Student: How does an antibody grip a surface that mixes acidic side chains, small nonpolar patches and exposed strand backbone? That is the problem posed by this lipoyl-binding domain-containing protein from Alphaproteobacteria.

The target is: MATRIVVPQLGNEITEAEVTEFHVAVGDTVVEGDAVATITTTKMAVEIETPENGEIASVDVEEGSIVKIGTTLCTLS

The starting Fv is: VH: QVQLVQSGAEVKKPGASVKVSCKAFGYTFTDSLIHWVRQAPGQGLEWVGWINNNTGSINYAQKFQGRVTMTRDTSISTAYMELSRLRSDDTAVYYCARTEIGKGYMDIWGQGTMVTVSS VL: DIQMTQSPSSVSASVGDRVTIACRASESVFKKLNWYQQRPGKAPQLLIYAASNLESGVPSRFSGSGSGTDFTLTINSLQPEDFATYYCQQAREVPLTFGGGTKLEIK

A model of the two together, with the target as the first chain:
Amino acid sequence: MATRIVVPQLGNEITEAEVTEFHVAVGDTVVEGDAVATITTTKMAVEIETPENGEIASVDVEEGSIVKIGTTLCTLS
Amino acid sequence: QVQLVQSGAEVKKPGASVKVSCKAFGYTFTDSLIHWVRQAPGQGLEWVGWINNNTGSINYAQKFQGRVTMTRDTSISTAYMELSRLRSDDTAVYYCARTEIGKGYMDIWGQGTMVTVSS
Amino acid sequence: DIQMTQSPSSVSASVGDRVTIACRASESVFKKLNWYQQRPGKAPQLLIYAASNLESGVPSRFSGSGSGTDFTLTINSLQPEDFATYYCQQAREVPLTFGGGTKLEIK
């Protein structure tokens, strides 16, 4: 079962963010709490952490794209 | 200098197993993945899978799931691929290739190991 | 799985020619596309990574372009040592997949 790392709820009235950087590539091993991406809203930059251990199986959006809450950023296997 | 050196050619009968080695030189082995990629005579490249040399974590292409085992020995900087229940269409050159952690490309390749499966 | 399709499967060209090789992905791979060169009887070698970045030591006559599903490898002034087969490979998701290859023959 693949685990999706998604754009989390970022506070009241924030509906989207820019993906500014991925910190991982396909094949990387991550541990719960590792930062996988930085996203930026009009208010702040947020490091997105993996919720569990795993290996990066796919990168699901492009750096520089604007994404909505709930969008999958990358997938663990 | 950075290189990967593979074990020598193998001739096997159908139903046997083969284990190919890939020894790394000139870099920190545990900072990398080793991929296994095969090429049947006159054909293209086919990804078999990878092993993370640090953690031992593996990912196999579905086609090989259940027949392939990838391992490594970090004390001698060597990765291994074992393929079981060989059949004639497993005849190919088997390459190992390195990807540095955080990179998305195979920048160093072994010289290849010919595995011939014939009756 | 992401299927990679290369065209043409082979091409003959003369020294000094400009050659282009196309690679199409069945779904977007963003810029996560690599090119490898394989000379006869040799292992593949990395040529271009992330669509357009030349690996160290690769001559500047090679260039890569594209994003999403459509990619091109260009050799601007073909040299005799460029006789080889060229493979594209996507790095967006497992399983990693290669194109079928393009064999370049020098007239």

Tutor: It needs to complement both charge and shape. All the structures and binding effects here are computed, not measured. HC and LC mark the antibody's heavy and light chains, each numbered sequentially; unprefixed residues belong to the target.

Student: HC I101, in CDR-H3, grazes target D28. With HC I101K, would the complex be more or less stable?

Tutor: More stable, by prediction, so this becomes the running best. The lysine only brushes D28 and T29, so contacts don't explain the gain, though its charge may suit the acidic surface.

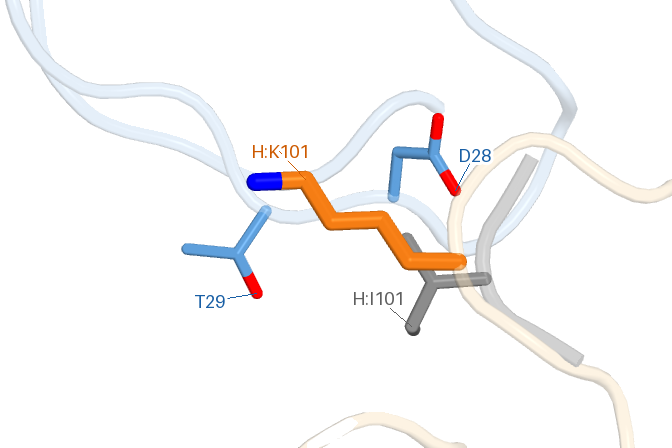
HC I101K beside target D28 and T29, with the old side chain gray, the new one orange and the target's residues blue. These views use one predicted model apiece and draw its polar contacts as dashes; a bond that most other predictions lack is treated as absent in the text.

Student: HC W50 in CDR-H2 rests against V26 and G27 and hydrogen-bonds to E55, while HC G104 in CDR-H3 skims A25. How's binding affected by HC W50M with HC G104S?

Tutor: Negatively, in the model. Methionine keeps only the G27 contact, serine still skims A25, and HC T55 gains a hydrogen bond to T29. Losing the indole plausibly hurts, but neither substitution is isolated.

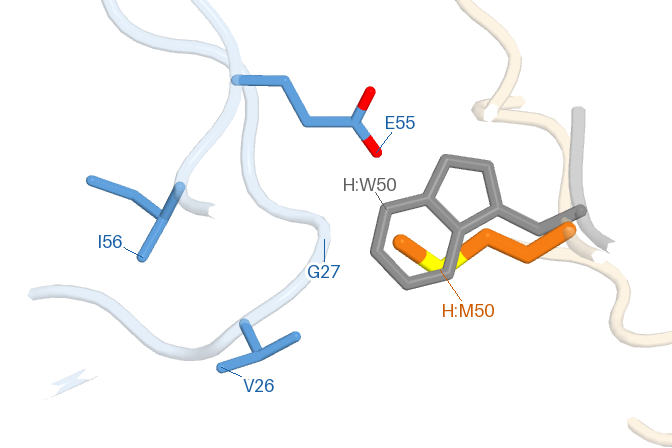
HC W50M with target V26, G27, E55 and I56.

Student: LC R92, in CDR-L3, pairs its backbone with that of V59. What's the likely effect of LC R92Q?

Tutor: Likely a large loss in binding. No reliable binding arrangement emerges, so I can't describe new contacts. Glutamine has the same backbone, which suggests that arginine's side chain matters.

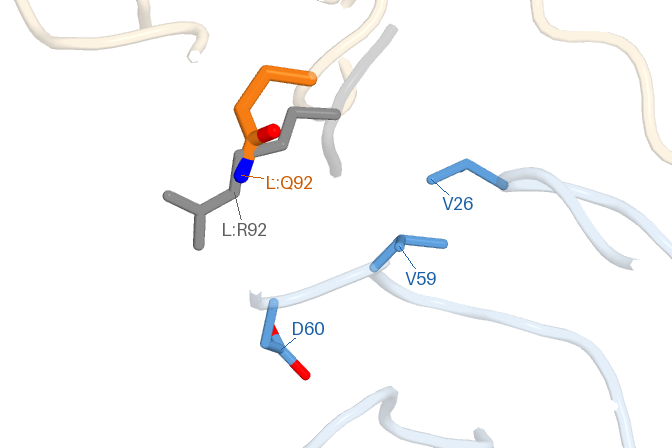
LC R92Q with target V26, V59 and D60.

Student: Its neighbor LC E93 lies against S58. Would LC E93M make the complex more or less stable?

Tutor: More stable in the prediction, and it joins HC I101K in the running best. Methionine also lies against S58, probably preserving the fit while removing a negative charge near an acidic target.

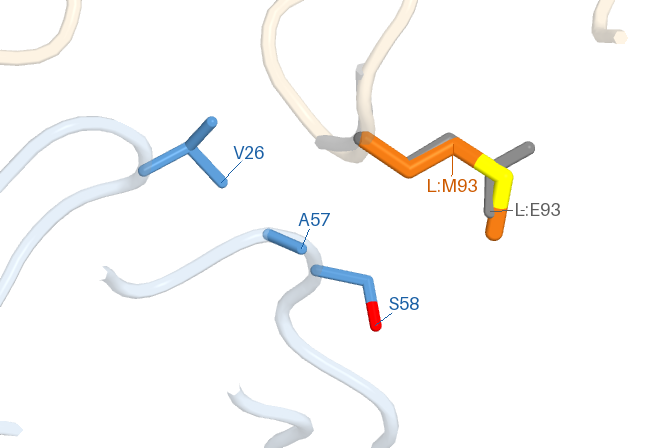
LC E93M with target V26, A57 and S58.

Student: LC K32, in CDR-L1, contacts V59. How's binding affected by LC K32R?

Tutor: It isn't, really, as modelled, so the running best stands. Arginine keeps the V59 contact and adds a salt bridge to E63, while HC T55 loses its packing against T29. These changes may offset each other.

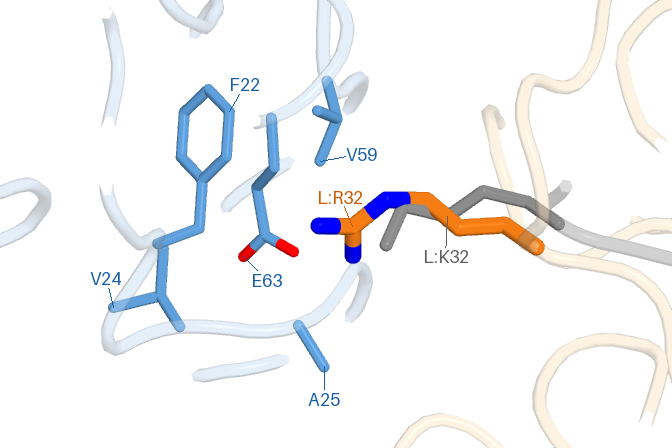
LC K32R with target F22, V24, A25, V59 and E63.

Student: HC W50 touches V26, G27 and E55. In the running best, LC R92 bonds to V59's backbone through both backbone and side chain, and forms a salt bridge with D60. What's the likely effect of HC W50T plus LC R92Y?

Tutor: Likely a large loss, with no dependable structure for the complex. Both substitutions replace well-connected residues, and this variant alone can't apportion the blame.

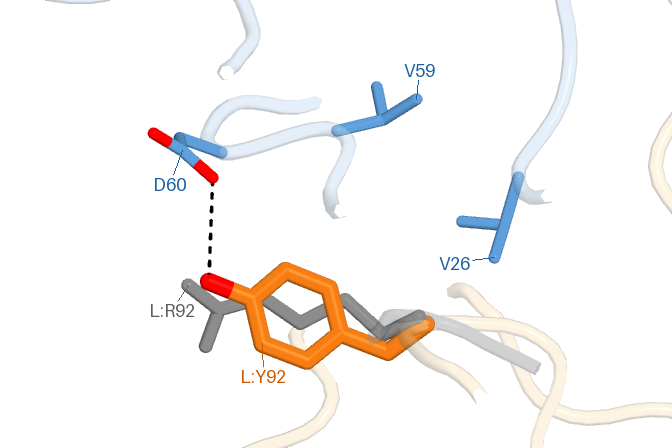
LC R92Y with target V26, V59 and D60.

Student: If only LC R92Y went in, replacing that partner of V59 and D60, would the complex be more or less stable?

Tutor: Far less stable, the prediction says, again without a trustworthy placement. So this substitution is damaging even with the tryptophan intact. Tyrosine presumably can't replace arginine's charge and hydrogen-bonding geometry.

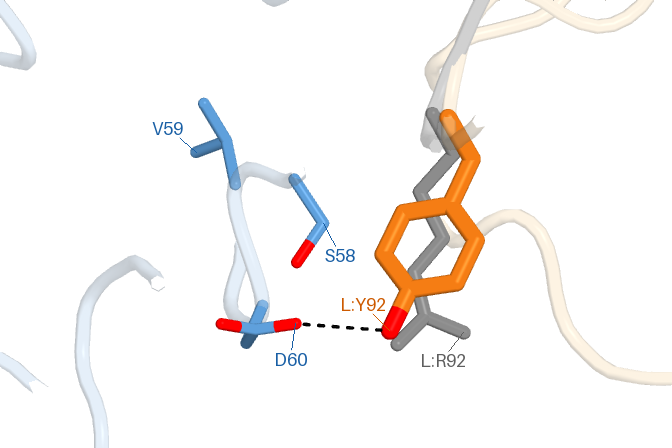
LC R92Y with target S58, V59 and D60.

Student: HC N59 in CDR-H2 lightly touches S77, and LC M93 sits against S58. How's binding affected by HC N59G with LC M93L?

Tutor: Very negatively, by computation. Leucine still meets S58, but glycine has no consistent target contact. HC S57 now packs against E55, while HC W50 loses its hydrogen bond there. Glycine might loosen CDR-H2, or branched leucine might fit differently; the two effects aren't separated.

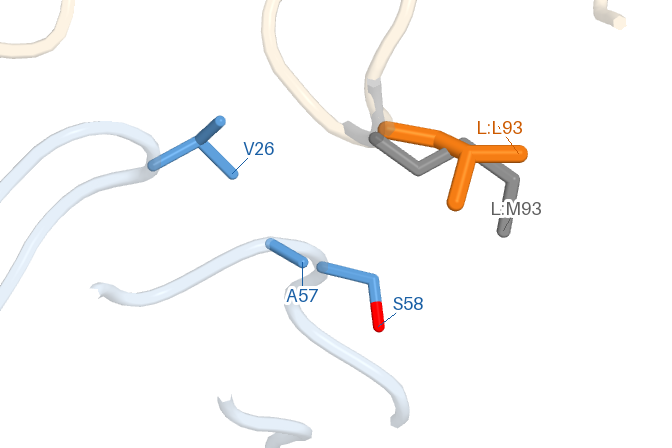
LC M93L with target V26, A57 and S58.

Student: What's the likely effect of LC R92K, where the arginine engages V59 and D60?

Tutor: Likely a loss in binding. The backbone pairing with V59 survives, but the side-chain hydrogen bond and the D60 salt bridge disappear. Positive charge alone seems insufficient: arginine's longer reach and forked tip probably let it serve both partners.

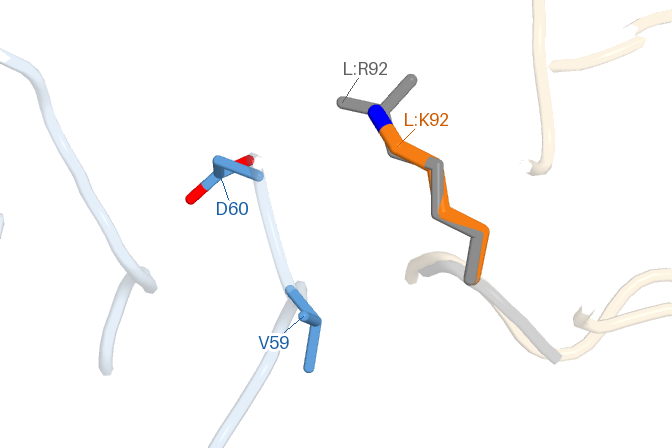
LC R92K with target V59 and D60.

Student: LC K31, in CDR-L1, just reaches E62. Would LC K31Y leave the complex more or less stable?

Tutor: Less stable, as predicted here. Tyrosine packs against E62, yet the distant hydrogen bond from HC W50 to E55 is lost. The added packing may not repay the removal of a positive charge beside a glutamate.

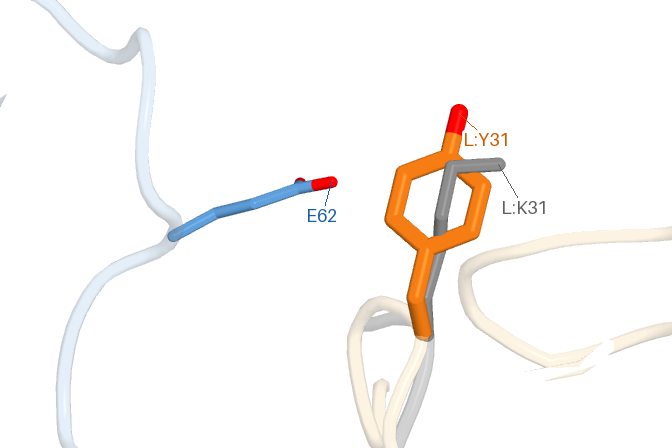
LC K31Y with target E62.

Student: HC I58 in CDR-H2 grazes E55, and LC F30 in CDR-L1 covers V59 through E62. How's binding affected by HC I58F with LC F30L?

Tutor: Negatively, the model suggests. The new phenylalanine makes no lasting target contact, and leucine covers D60 through E62 but misses V59. LC K31 gains a backbone hydrogen bond to E62, and LC K32 gains packing and a salt bridge there, while HC W50 loses its bond to E55. Reduced coverage could matter, but either substitution may be responsible.

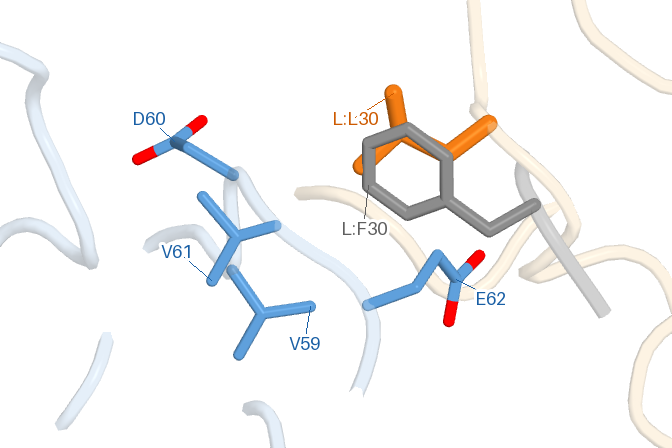
LC F30L with target V59, D60, V61 and E62.

Student: HC G102 in CDR-H3 makes a backbone hydrogen bond to D28. LC V94 in CDR-L3 nestles against A57 and pairs with its backbone. What's the likely effect of HC G102R plus LC V94P?

Tutor: Likely a large loss. Arginine keeps the D28 bond and packs against H23, but proline only brushes V26 and A57. The backbone pairings with A57 and V59 both go, as does HC W50's bond to E55, although HC N52 gains one to G27's backbone. Proline lacks an amide hydrogen, so I suspect it disrupts the pairing.

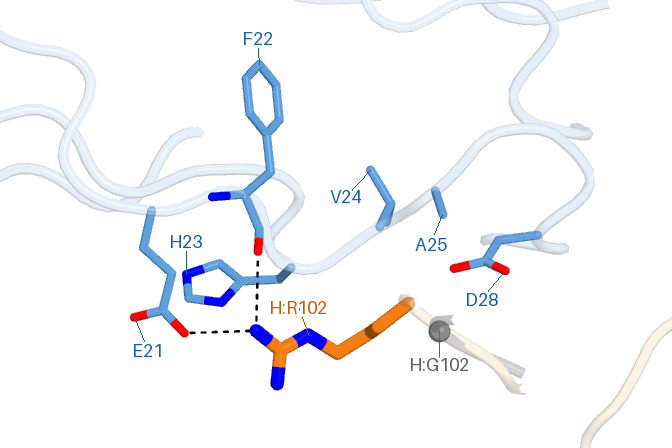
HC G102R with target E21, F22, H23, V24, A25 and D28.

Student: If LC R92L replaced the arginine that bonds to V59 and D60, would the complex be more or less stable?

Tutor: Much less stable, computationally, with no convincing docked arrangement. Leucine's side chain can form neither a hydrogen bond nor a salt bridge, which probably explains it.

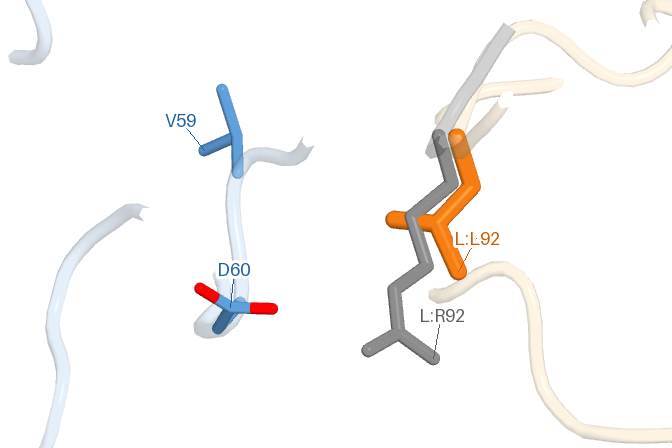
LC R92L with target V59 and D60.

Student: HC G102 bonds to D28, and LC K32 leans on V59. How's binding affected by HC G102R together with LC K32L?

Tutor: Positively, in the prediction, and both enter the running best. Arginine retains the D28 bond, packs against H23, hydrogen-bonds to its backbone and forms a salt bridge with E21. Leucine keeps the V59 contact, a natural nonpolar match, while HC T55 loses its packing against T29. Arginine's new contacts are an appealing explanation, but neither substitution appears alone. The result does strengthen the suspicion against LC V94P.

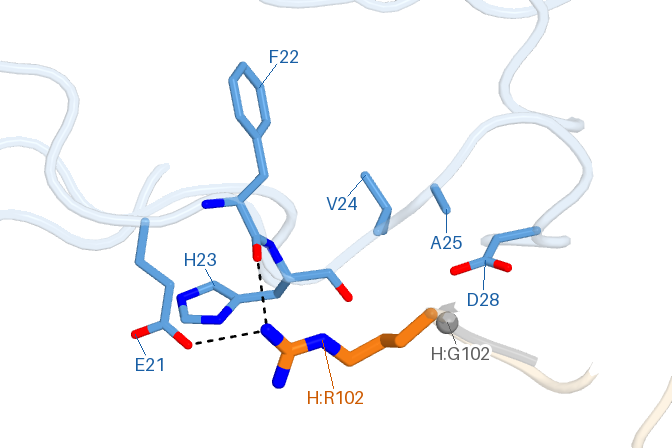
HC G102R with target E21, F22, H23, V24, A25 and D28.

Student: LC A91, in CDR-L3, has only a glancing contact with V26. What's the likely effect of LC A91I?

Tutor: Likely a loss, so alanine stays. Isoleucine's contact with V26 is just as marginal, leaving the outcome unexplained. The extra bulk might crowd the antibody's own loops.

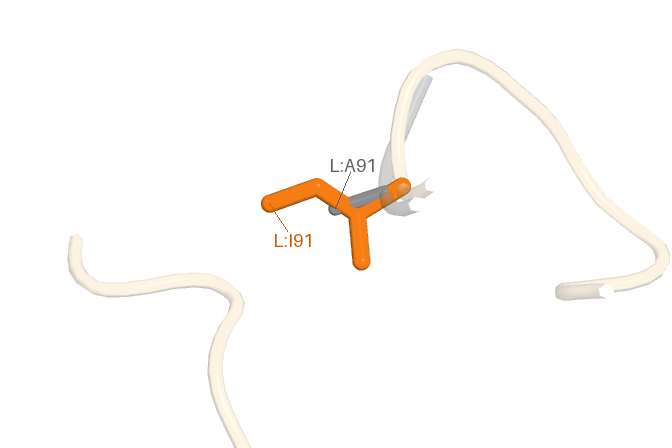
LC A91I, with no target residue near enough to be drawn.

Student: Which design comes out best overall?

Tutor: The one carrying HC I101K, HC G102R, LC K32L and LC E93M. It is predicted to bind far better than the start, with a confidently modelled interface.

Its sequence is: VH: QVQLVQSGAEVKKPGASVKVSCKAFGYTFTDSLIHWVRQAPGQGLEWVGWINNNTGSINYAQKFQGRVTMTRDTSISTAYMELSRLRSDDTAVYYCARTEKRKGYMDIWGQGTMVTVSS VL: DIQMTQSPSSVSASVGDRVTIACRASESVFKLLNWYQQRPGKAPQLLIYAASNLESGVPSRFSGSGSGTDFTLTINSLQPEDFATYYCQQARMVPLTFGGGTKLEIK

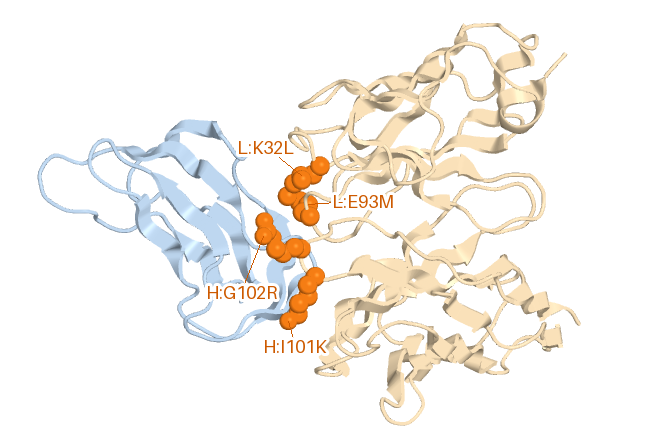
The whole final complex, with the target pale blue, the binder pale orange and side chains that differ from the start as orange spheres.

Student: So what does this target want from a binder?

Tutor: The predictions favor a CDR-L3 that pairs with the target's strand, LC R92 with V59 and LC V94 with A57. Arginine at LC 92, which also reaches D60, is the clearest requirement: lysine does worse, and glutamine, tyrosine and leucine far worse.

They also favor keeping the aromatic HC W50 by V26, G27 and E55, and LC F30 across V59 through E62, though that evidence comes from paired substitutions. HC L33 against G27 and HC N52's hydrogen bond to T29 round out the interface.

Charge seems to help in particular places. The favored design has lysine at HC 101 and LC 31 and arginine at HC 102, but uncharged methionine at LC 93 and leucine at LC 32. The predictions argue against enlarging LC A91 to isoleucine and, less certainly, against proline at LC 94 or glycine at HC 59. They don't reward every added salt bridge or packing contact, so judge each alongside what the rest of the interface loses.